# Mutating a minibinder against a Sphingomonadales DUF3572 protein

The target is a DUF3572 family protein from Sphingomonadales, possibly a single domain of it.

Target sequence: MQSPLYDSQARLTILGKPPSPADGPAADPHALALNALGWVLGDGDRAARFLALTGLTPDSLRASLGEPGTLAAVIDFLRAHEPDLLAAADALGVEPEKLARTRERLGA

Starting 67-residue binder: MSEKEIEKIALEREIAYAEKRIRILRREIKEKEKSGSASTLEIDLLKIHVDILEAEIKILKKQIKEL

Co-folded model of the target and the binder:
């Protein structure tokens, strides 16, 4: 089902955030990667591609949200497909280069 | 107001917003499970989103403690 609700939920995750200081919440690489994952999962086709490429099931993804390797895989997924990287960065309110560089800050 | 005080207020507002989003998502999950209107994958993705927000809240709370 394609509905504005899925876009609205992705926007609710990102666009409804309170204003941040210049280097506020986006400074924590784990939080940024979690928000990026939320964006990736906000579209059914994109979510299915992510799970297929990483070999994760919904259950194993849930069990591994705290693992740097899982979060690194999210950034790697976005870096492999520039339109998604640009769209995720826009939705998250960060520069695409900052989002892409988060990979090196995760320590995986 | 100091940079730390500004950052703390922003983090607290992010937490409150994430908690609100969790309540909305949990309601949606219950409604979809009850009606049977959504696929298993669709419901799983909503549940993962709740878990993501809970993980984010943990990080934000830790950041507040470290200010």
């Amino acid at each position: 089902m394609q509905s504005p609700l899925y876009d609205s939920q992705a926007r609710l995750t990102i666009l409804g955030k309170p204003p941040s200081p210049a280097d506020g919440p986006a400074a924590d690489p784990h939080a940024l990667a979690l928000n990026a994952l939320g964006w990736v999962l906000g579209d059914g086709d994109r979510a299915a591609r992510f799970l297929a490429l990483t070999g994760l099931t919904p259950d194993s993804l849930r069990a591994s949200l705290g693992e740097p390797g899982t979060l690194a895989a999210v950034i790697d997924f976005l870096r492999a497909h520039e339109p998604d990287l640009l769209a995720a960065a826009d939705a998250l309110g960060v520069e695409p280069e900052k989002l892409a560089r988060t990979r090196e800050r995760l320590g995986a | 107001m100091s940079e730390k005080e500004i950052e703390k207020i922003a983090l607290e507002r992010e937490i409150a917003y994430a908690e609100k989003r969790i309540r909305i998502l949990r309601r949606e999950i219950k409604e979809k499970e009850k009606s049977g209107s959504a696929s298993t994958l669709e419901i799983d993705l909503l549940k993962i989103h709740v878990d993501i927000l809970e993980a984010e809240i943990k990080i934000l709370k830790k950041q507040i403690k470290e200010l």

The site is largely helical, with nonpolar target residues L34, L37, L41, P58, L61 and L65 flanked by D28, N35 and R62. Binder helix 2 lies across it. All structures and binding effects here are a model's predictions, not measurements. Each mutant is built on, and compared with, the best design so far, called the template.

## A10W

With A10W, the mutant is predicted to match the template. Alanine has no stable target contact, while tryptophan reaches target K17 and P18 as the binder repositions. The added contact brings no evident benefit.

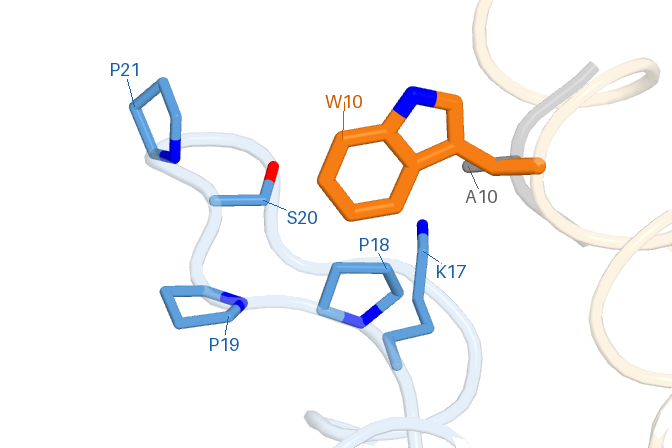
A10W near target K17, P18 and P19, with the old side chain gray, the new one orange and target residues blue. Throughout, dashed lines are the polar contacts of just the one model drawn; only those that persist from model to model count as bonds in the text.

## R13I, R21Q, I59Y

These mutations send predicted binding far below the template's. Binder I59 rests against target D28, H30 and A31; tyrosine hydrogen-bonds to D28 but gives up A31. Positions 13 and 21 make only faint contacts, and binder D44 leaves target P58 as the binder moves. A poorly fitting ring at 59 is a plausible cause, though untested alone.

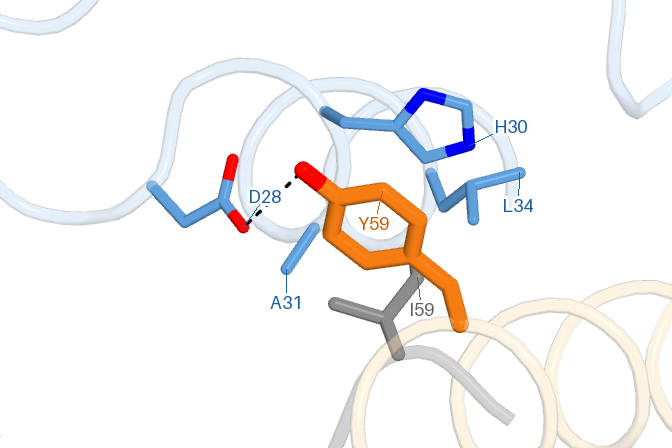
I59Y beside target D28, H30 and A31.

## E28L

E28L presumably makes a binder superior to the template. Glutamate has no lasting contact, whereas leucine meets target Y6, a suitable partner for a nonpolar side chain. The binder also resettles: its Y17 touches target P19, and its Y17 and R21 hydrogen-bond to the target backbone at T13 and I14. The benefit may therefore be partly indirect. E28L enters the template.

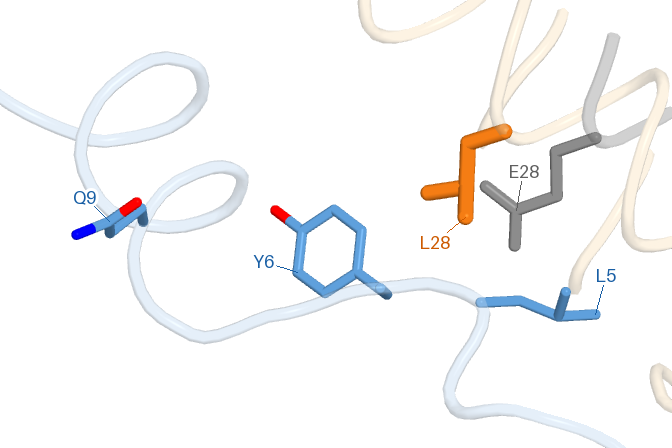
E28L near target L5, Y6 and Q9.

## A55L

With A55L, the mutant is expected to equal the template. Alanine touches target L34, and leucine extends to L65 as well. This greasy patch has room for the larger residue, but filling it is not enough here.

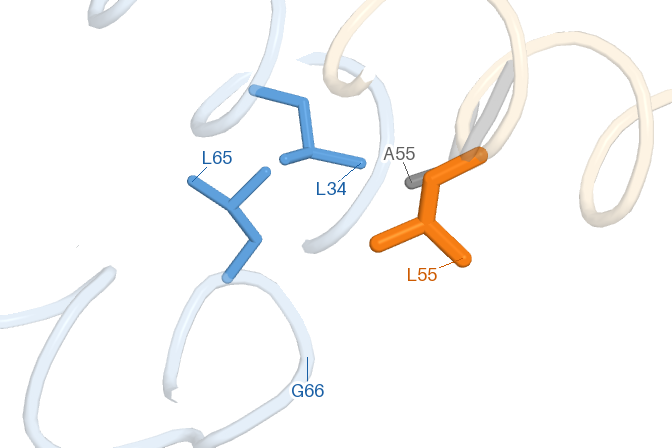
A55L beside target L34 and L65.

## Y17K, I52A, E56V

Predicted binding rises with this trio. Valine at 56 trades a hydrogen bond to target N35 for nonpolar contact with A31 and L34. Alanine at 52 only grazes target L34 and L65, where isoleucine engaged both and L37. Lysine at 17 surrenders tyrosine's backbone hydrogen bonds and proline contacts, and binder I24 leaves target A10, T13 and I14.

Despite these losses, helix 2 may sit better in its new position, although no mutation can be credited individually. All three are carried forward.

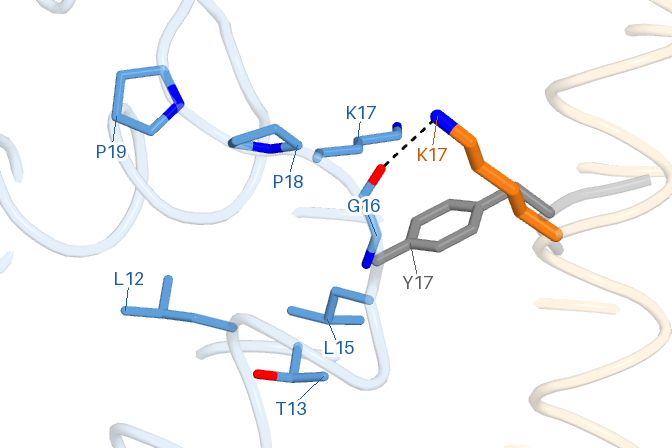
Y17K near target T13, K17, P18 and P19.

## A52V, A55M, V56N

This combination presumably leaves the binder far inferior to the template. Valine at 52 engages target L34, L37 and L65, and methionine at 55 adds L65. Asparagine at 56 hydrogen-bonds to target N35 but loses A31. The binder moves, gaining contacts through its L45 and H49 while its I59 leaves target D28 and H30. Loosening that end of helix 2 may outweigh the gains.

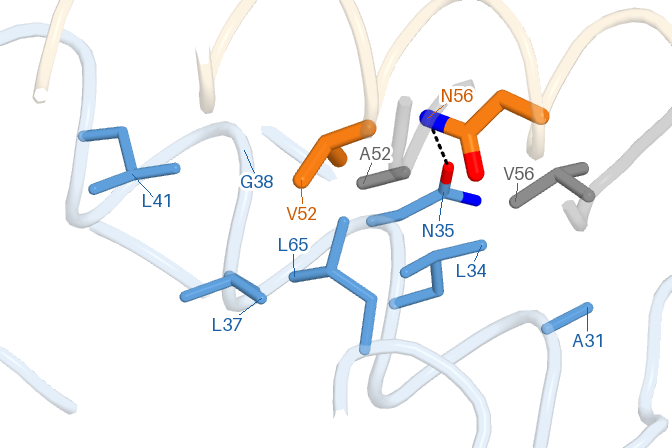
A52V and V56N among target A31, L34, N35, L37 and L65.

## K47N

With K47N, the template is expected to be matched. Both side chains merely brush target R62, so removing a positive charge near that arginine seems to matter little.

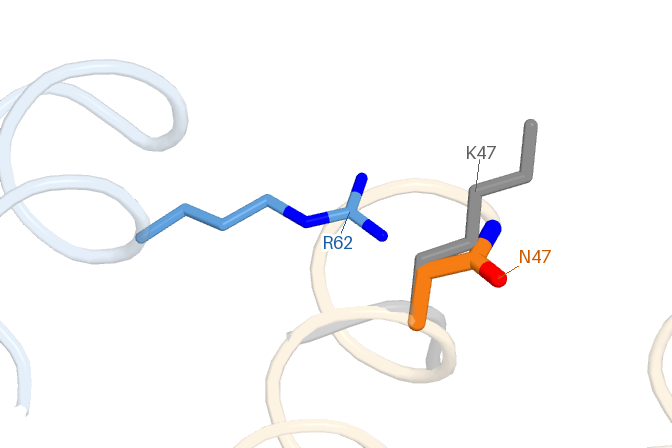
K47N near target R62.

## H49N, A55L, Q63K

Predicted binding stays flat with these three. Asparagine at 49 keeps histidine's contact with target G38 and adds a backbone hydrogen bond. Leucine at 55 again reaches target L65, and lysine at 63 lies closer against D28 than glutamine does. The contacts do not explain why these additions yield nothing.

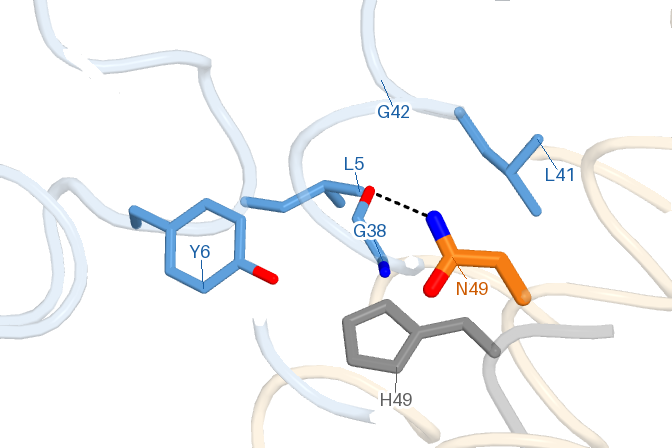
H49N beside target G38 and L41.

## R21W, V56M, Q63S

This mutant is presumably on par with the template. Methionine at 56 keeps target A31 and L34 and adds N35, suggesting that a longer nonpolar residue also fits. Positions 21 and 63 lose only faint contacts, with target N35 and D28 respectively.

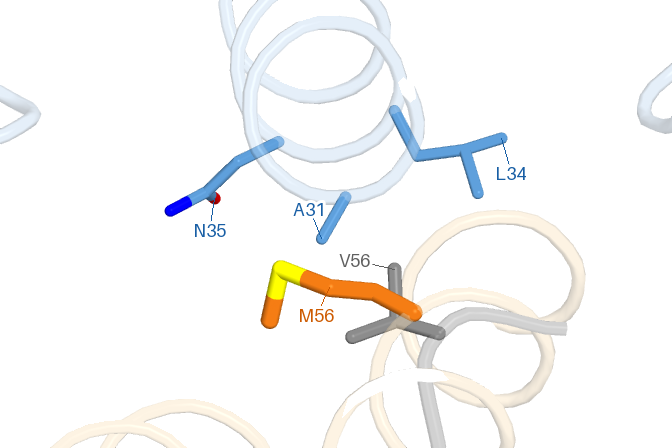
V56M beside target A31, L34 and N35.

## L41F, K47E, H49N

With these mutations, the binder is predicted to tie with the template. Phenylalanine at 41 covers target A48, L51 and P58, where leucine only skims P58. Glutamate at 47 forms a salt bridge with target R62, and asparagine at 49 again bonds to the G38 backbone. The pairings are chemically sensible, yet the repositioned binder gains nothing overall.

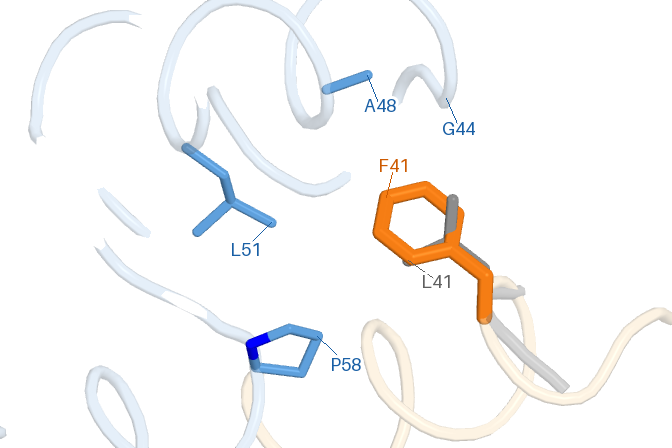
L41F near target A48, L51 and P58, with the old binder laid onto the new pose.

## K17D, L28V, A52V

Modelled binding is level with the template's. Binder position 17 still just brushes target K17 despite the charge reversal, and position 28 now has no stable contact with either side chain. Valine at 52 engages target L34, L37 and L65, but binder V56 loses A31, a possible trade-off. A52V is thus not necessarily harmful.

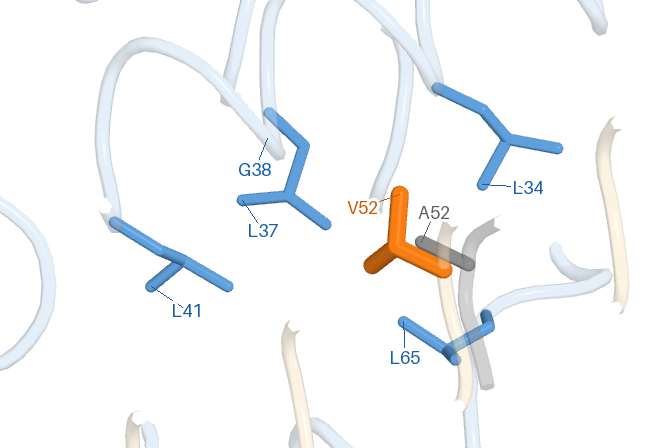
A52V among target L34, L37 and L65.

## K17E, L25V, D51E

This set presumably leaves the binder comparable to the template. Glutamate at 51 preserves aspartate's salt bridge with target R62, so either acid appears to serve. Position 17 loses its faint contact, and position 25 has none before or after.

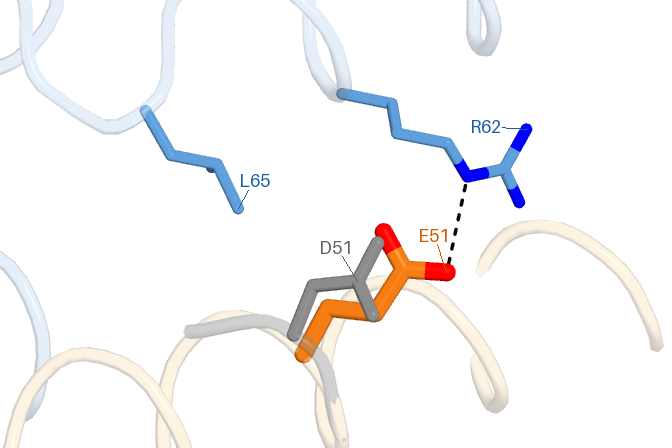
D51E beside target R62 and L65.

## L28W, E42K, I59M

With these changes, the template is predicted to be the better binder. Tryptophan at 28 gains target L5, while position 42 stays out of contact. Methionine at 59 keeps target H30 and A31 but loses D28. Branched isoleucine may fit that spot better, though the other mutations could contribute.

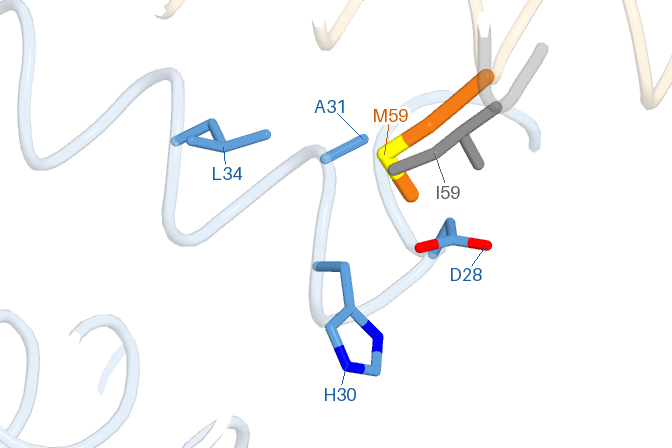
I59M beside target D28, H30 and A31.

## A55L, L60H, K61E

Predicted binding goes up with this combination. Leucine at 55 spans target L34 and L65, and histidine at 60 meets A26 where leucine had no stable contact. Position 61 remains off the interface. As the binder adjusts, its I48 gains target L65.

A55L was neutral in earlier backgrounds, so the new loop contact or the combination may be responsible. All three join the template.

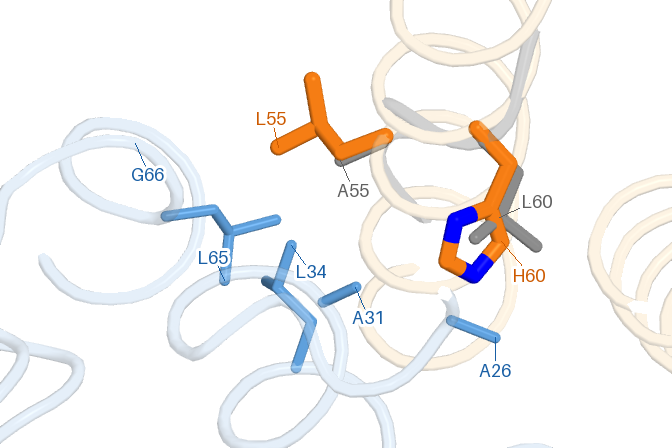
A55L and L60H near target A26, L34 and L65.

## E7Q, L41Y, Q63Y

This mutant is presumably the template's equal. Position 7 touches target P25 with or without its charge. Tyrosine at 41 firms up contact with target L51 and P58, while tyrosine at 63 loses glutamine's hydrogen bond to the P25 backbone. These effects may cancel, or each may be small.

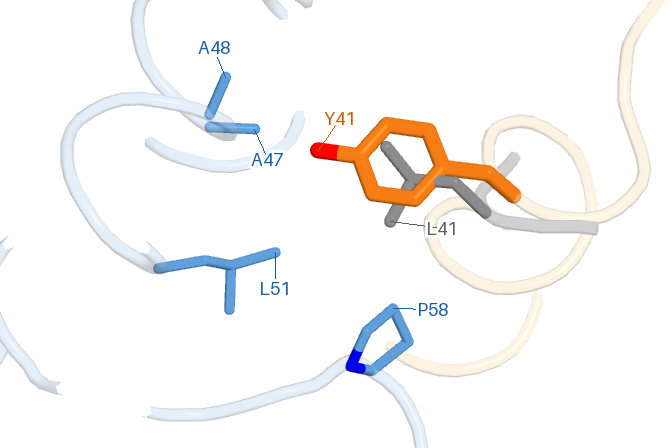
L41Y beside target L51 and P58.

## V56E, H60L, K65A

With these mutations, the template is expected to bind better. Glutamate at 56 regains the hydrogen bond to target N35 but loses L34. Leucine at 60 gives up target A26 and only grazes A31, while position 65 touches nothing. Binder I48 also loses target L65. Two earlier mutations are reversed together, so their costs cannot be separated.

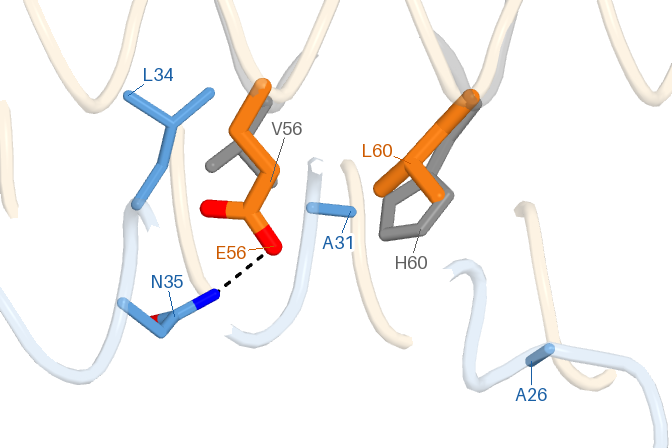
V56E and H60L near target A26, A31, L34 and N35.

## L41V, D51V, I59H

Computed binding falls with this set. Valine at 41 loses light contacts with target L51 and P58. Valine at 51 touches target L65 but cannot pair with R62. Histidine at 59, like tyrosine, hydrogen-bonds to target D28 and loses A31. The missing salt bridge and the altered fit at 59 are both plausible causes.

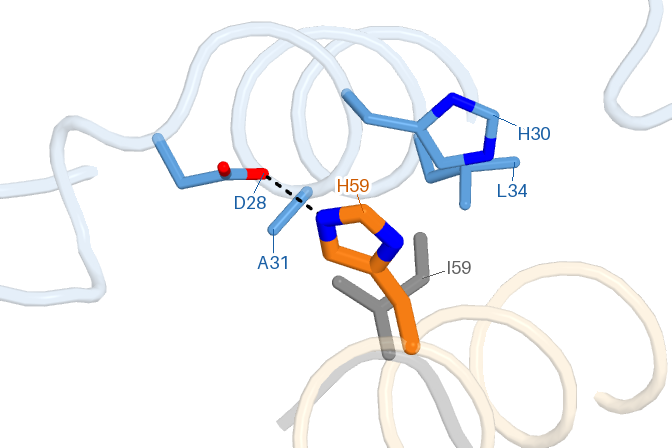
I59H beside target D28, H30 and A31.

## A10S

A10S presumably leaves the binder on par with the template. Serine just reaches target A26, where alanine has no stable contact, consistent with a peripheral position.

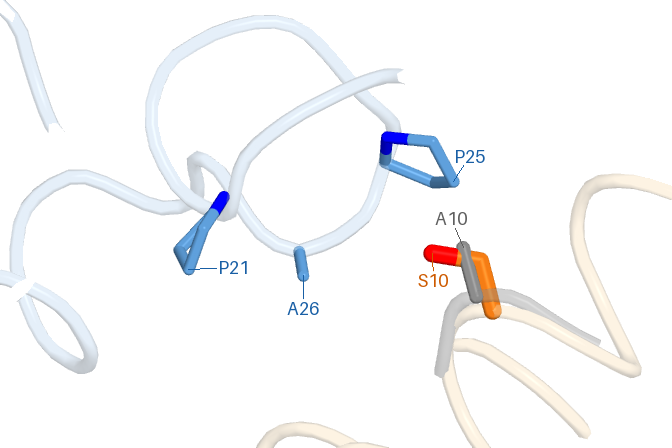
A10S near target P21, P25 and A26.

## What the target wants from a binder

The best design carries Y17K, E28L, I52A, A55L, E56V, L60H and K61E. Its interface is confidently modelled, and it is predicted to bind far better than the starting design.

Final sequence: MSEKEIEKIALEREIAKAEKRIRILRRLIKEKEKSGSASTLEIDLLKIHVDALELVIKIHEKQIKEL

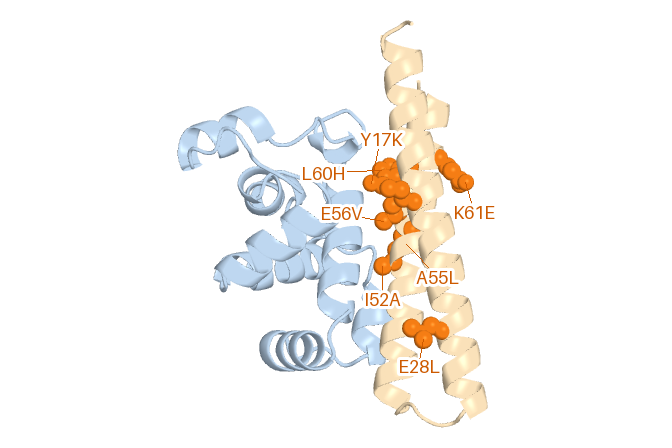
The final complex, with the target pale blue, the binder pale orange and side chains that differ from the start as orange spheres.

The predictions favor a nonpolar stripe along binder helix 2. I48, never mutated, sits among target L41, P58, L61, R62 and L65. Binder L55 covers target L34 and L65, valine or methionine at 56 covers A31 and L34, and I59 meets D28, H30 and A31. Alanine suffices at 52. An acid at 51, either aspartate or glutamate, pairs with target R62.

Around this stripe, binder H49 touches target G38, while E7, L11, E14, H60 and Q63 meet the target's P25–A26 loop. E28L is the only mutation to improve predicted binding alone, although its direct contact does not persist.

The predictions argue against replacing I59, placing asparagine or glutamate at 56, or removing the acid at 51, though each warning comes from combined mutations. Hydrogen bonds to target D28 or N35 appear to be poor substitutes for nonpolar fit, and aromatic bulk at binder positions 10 and 41 adds contact without evident gain.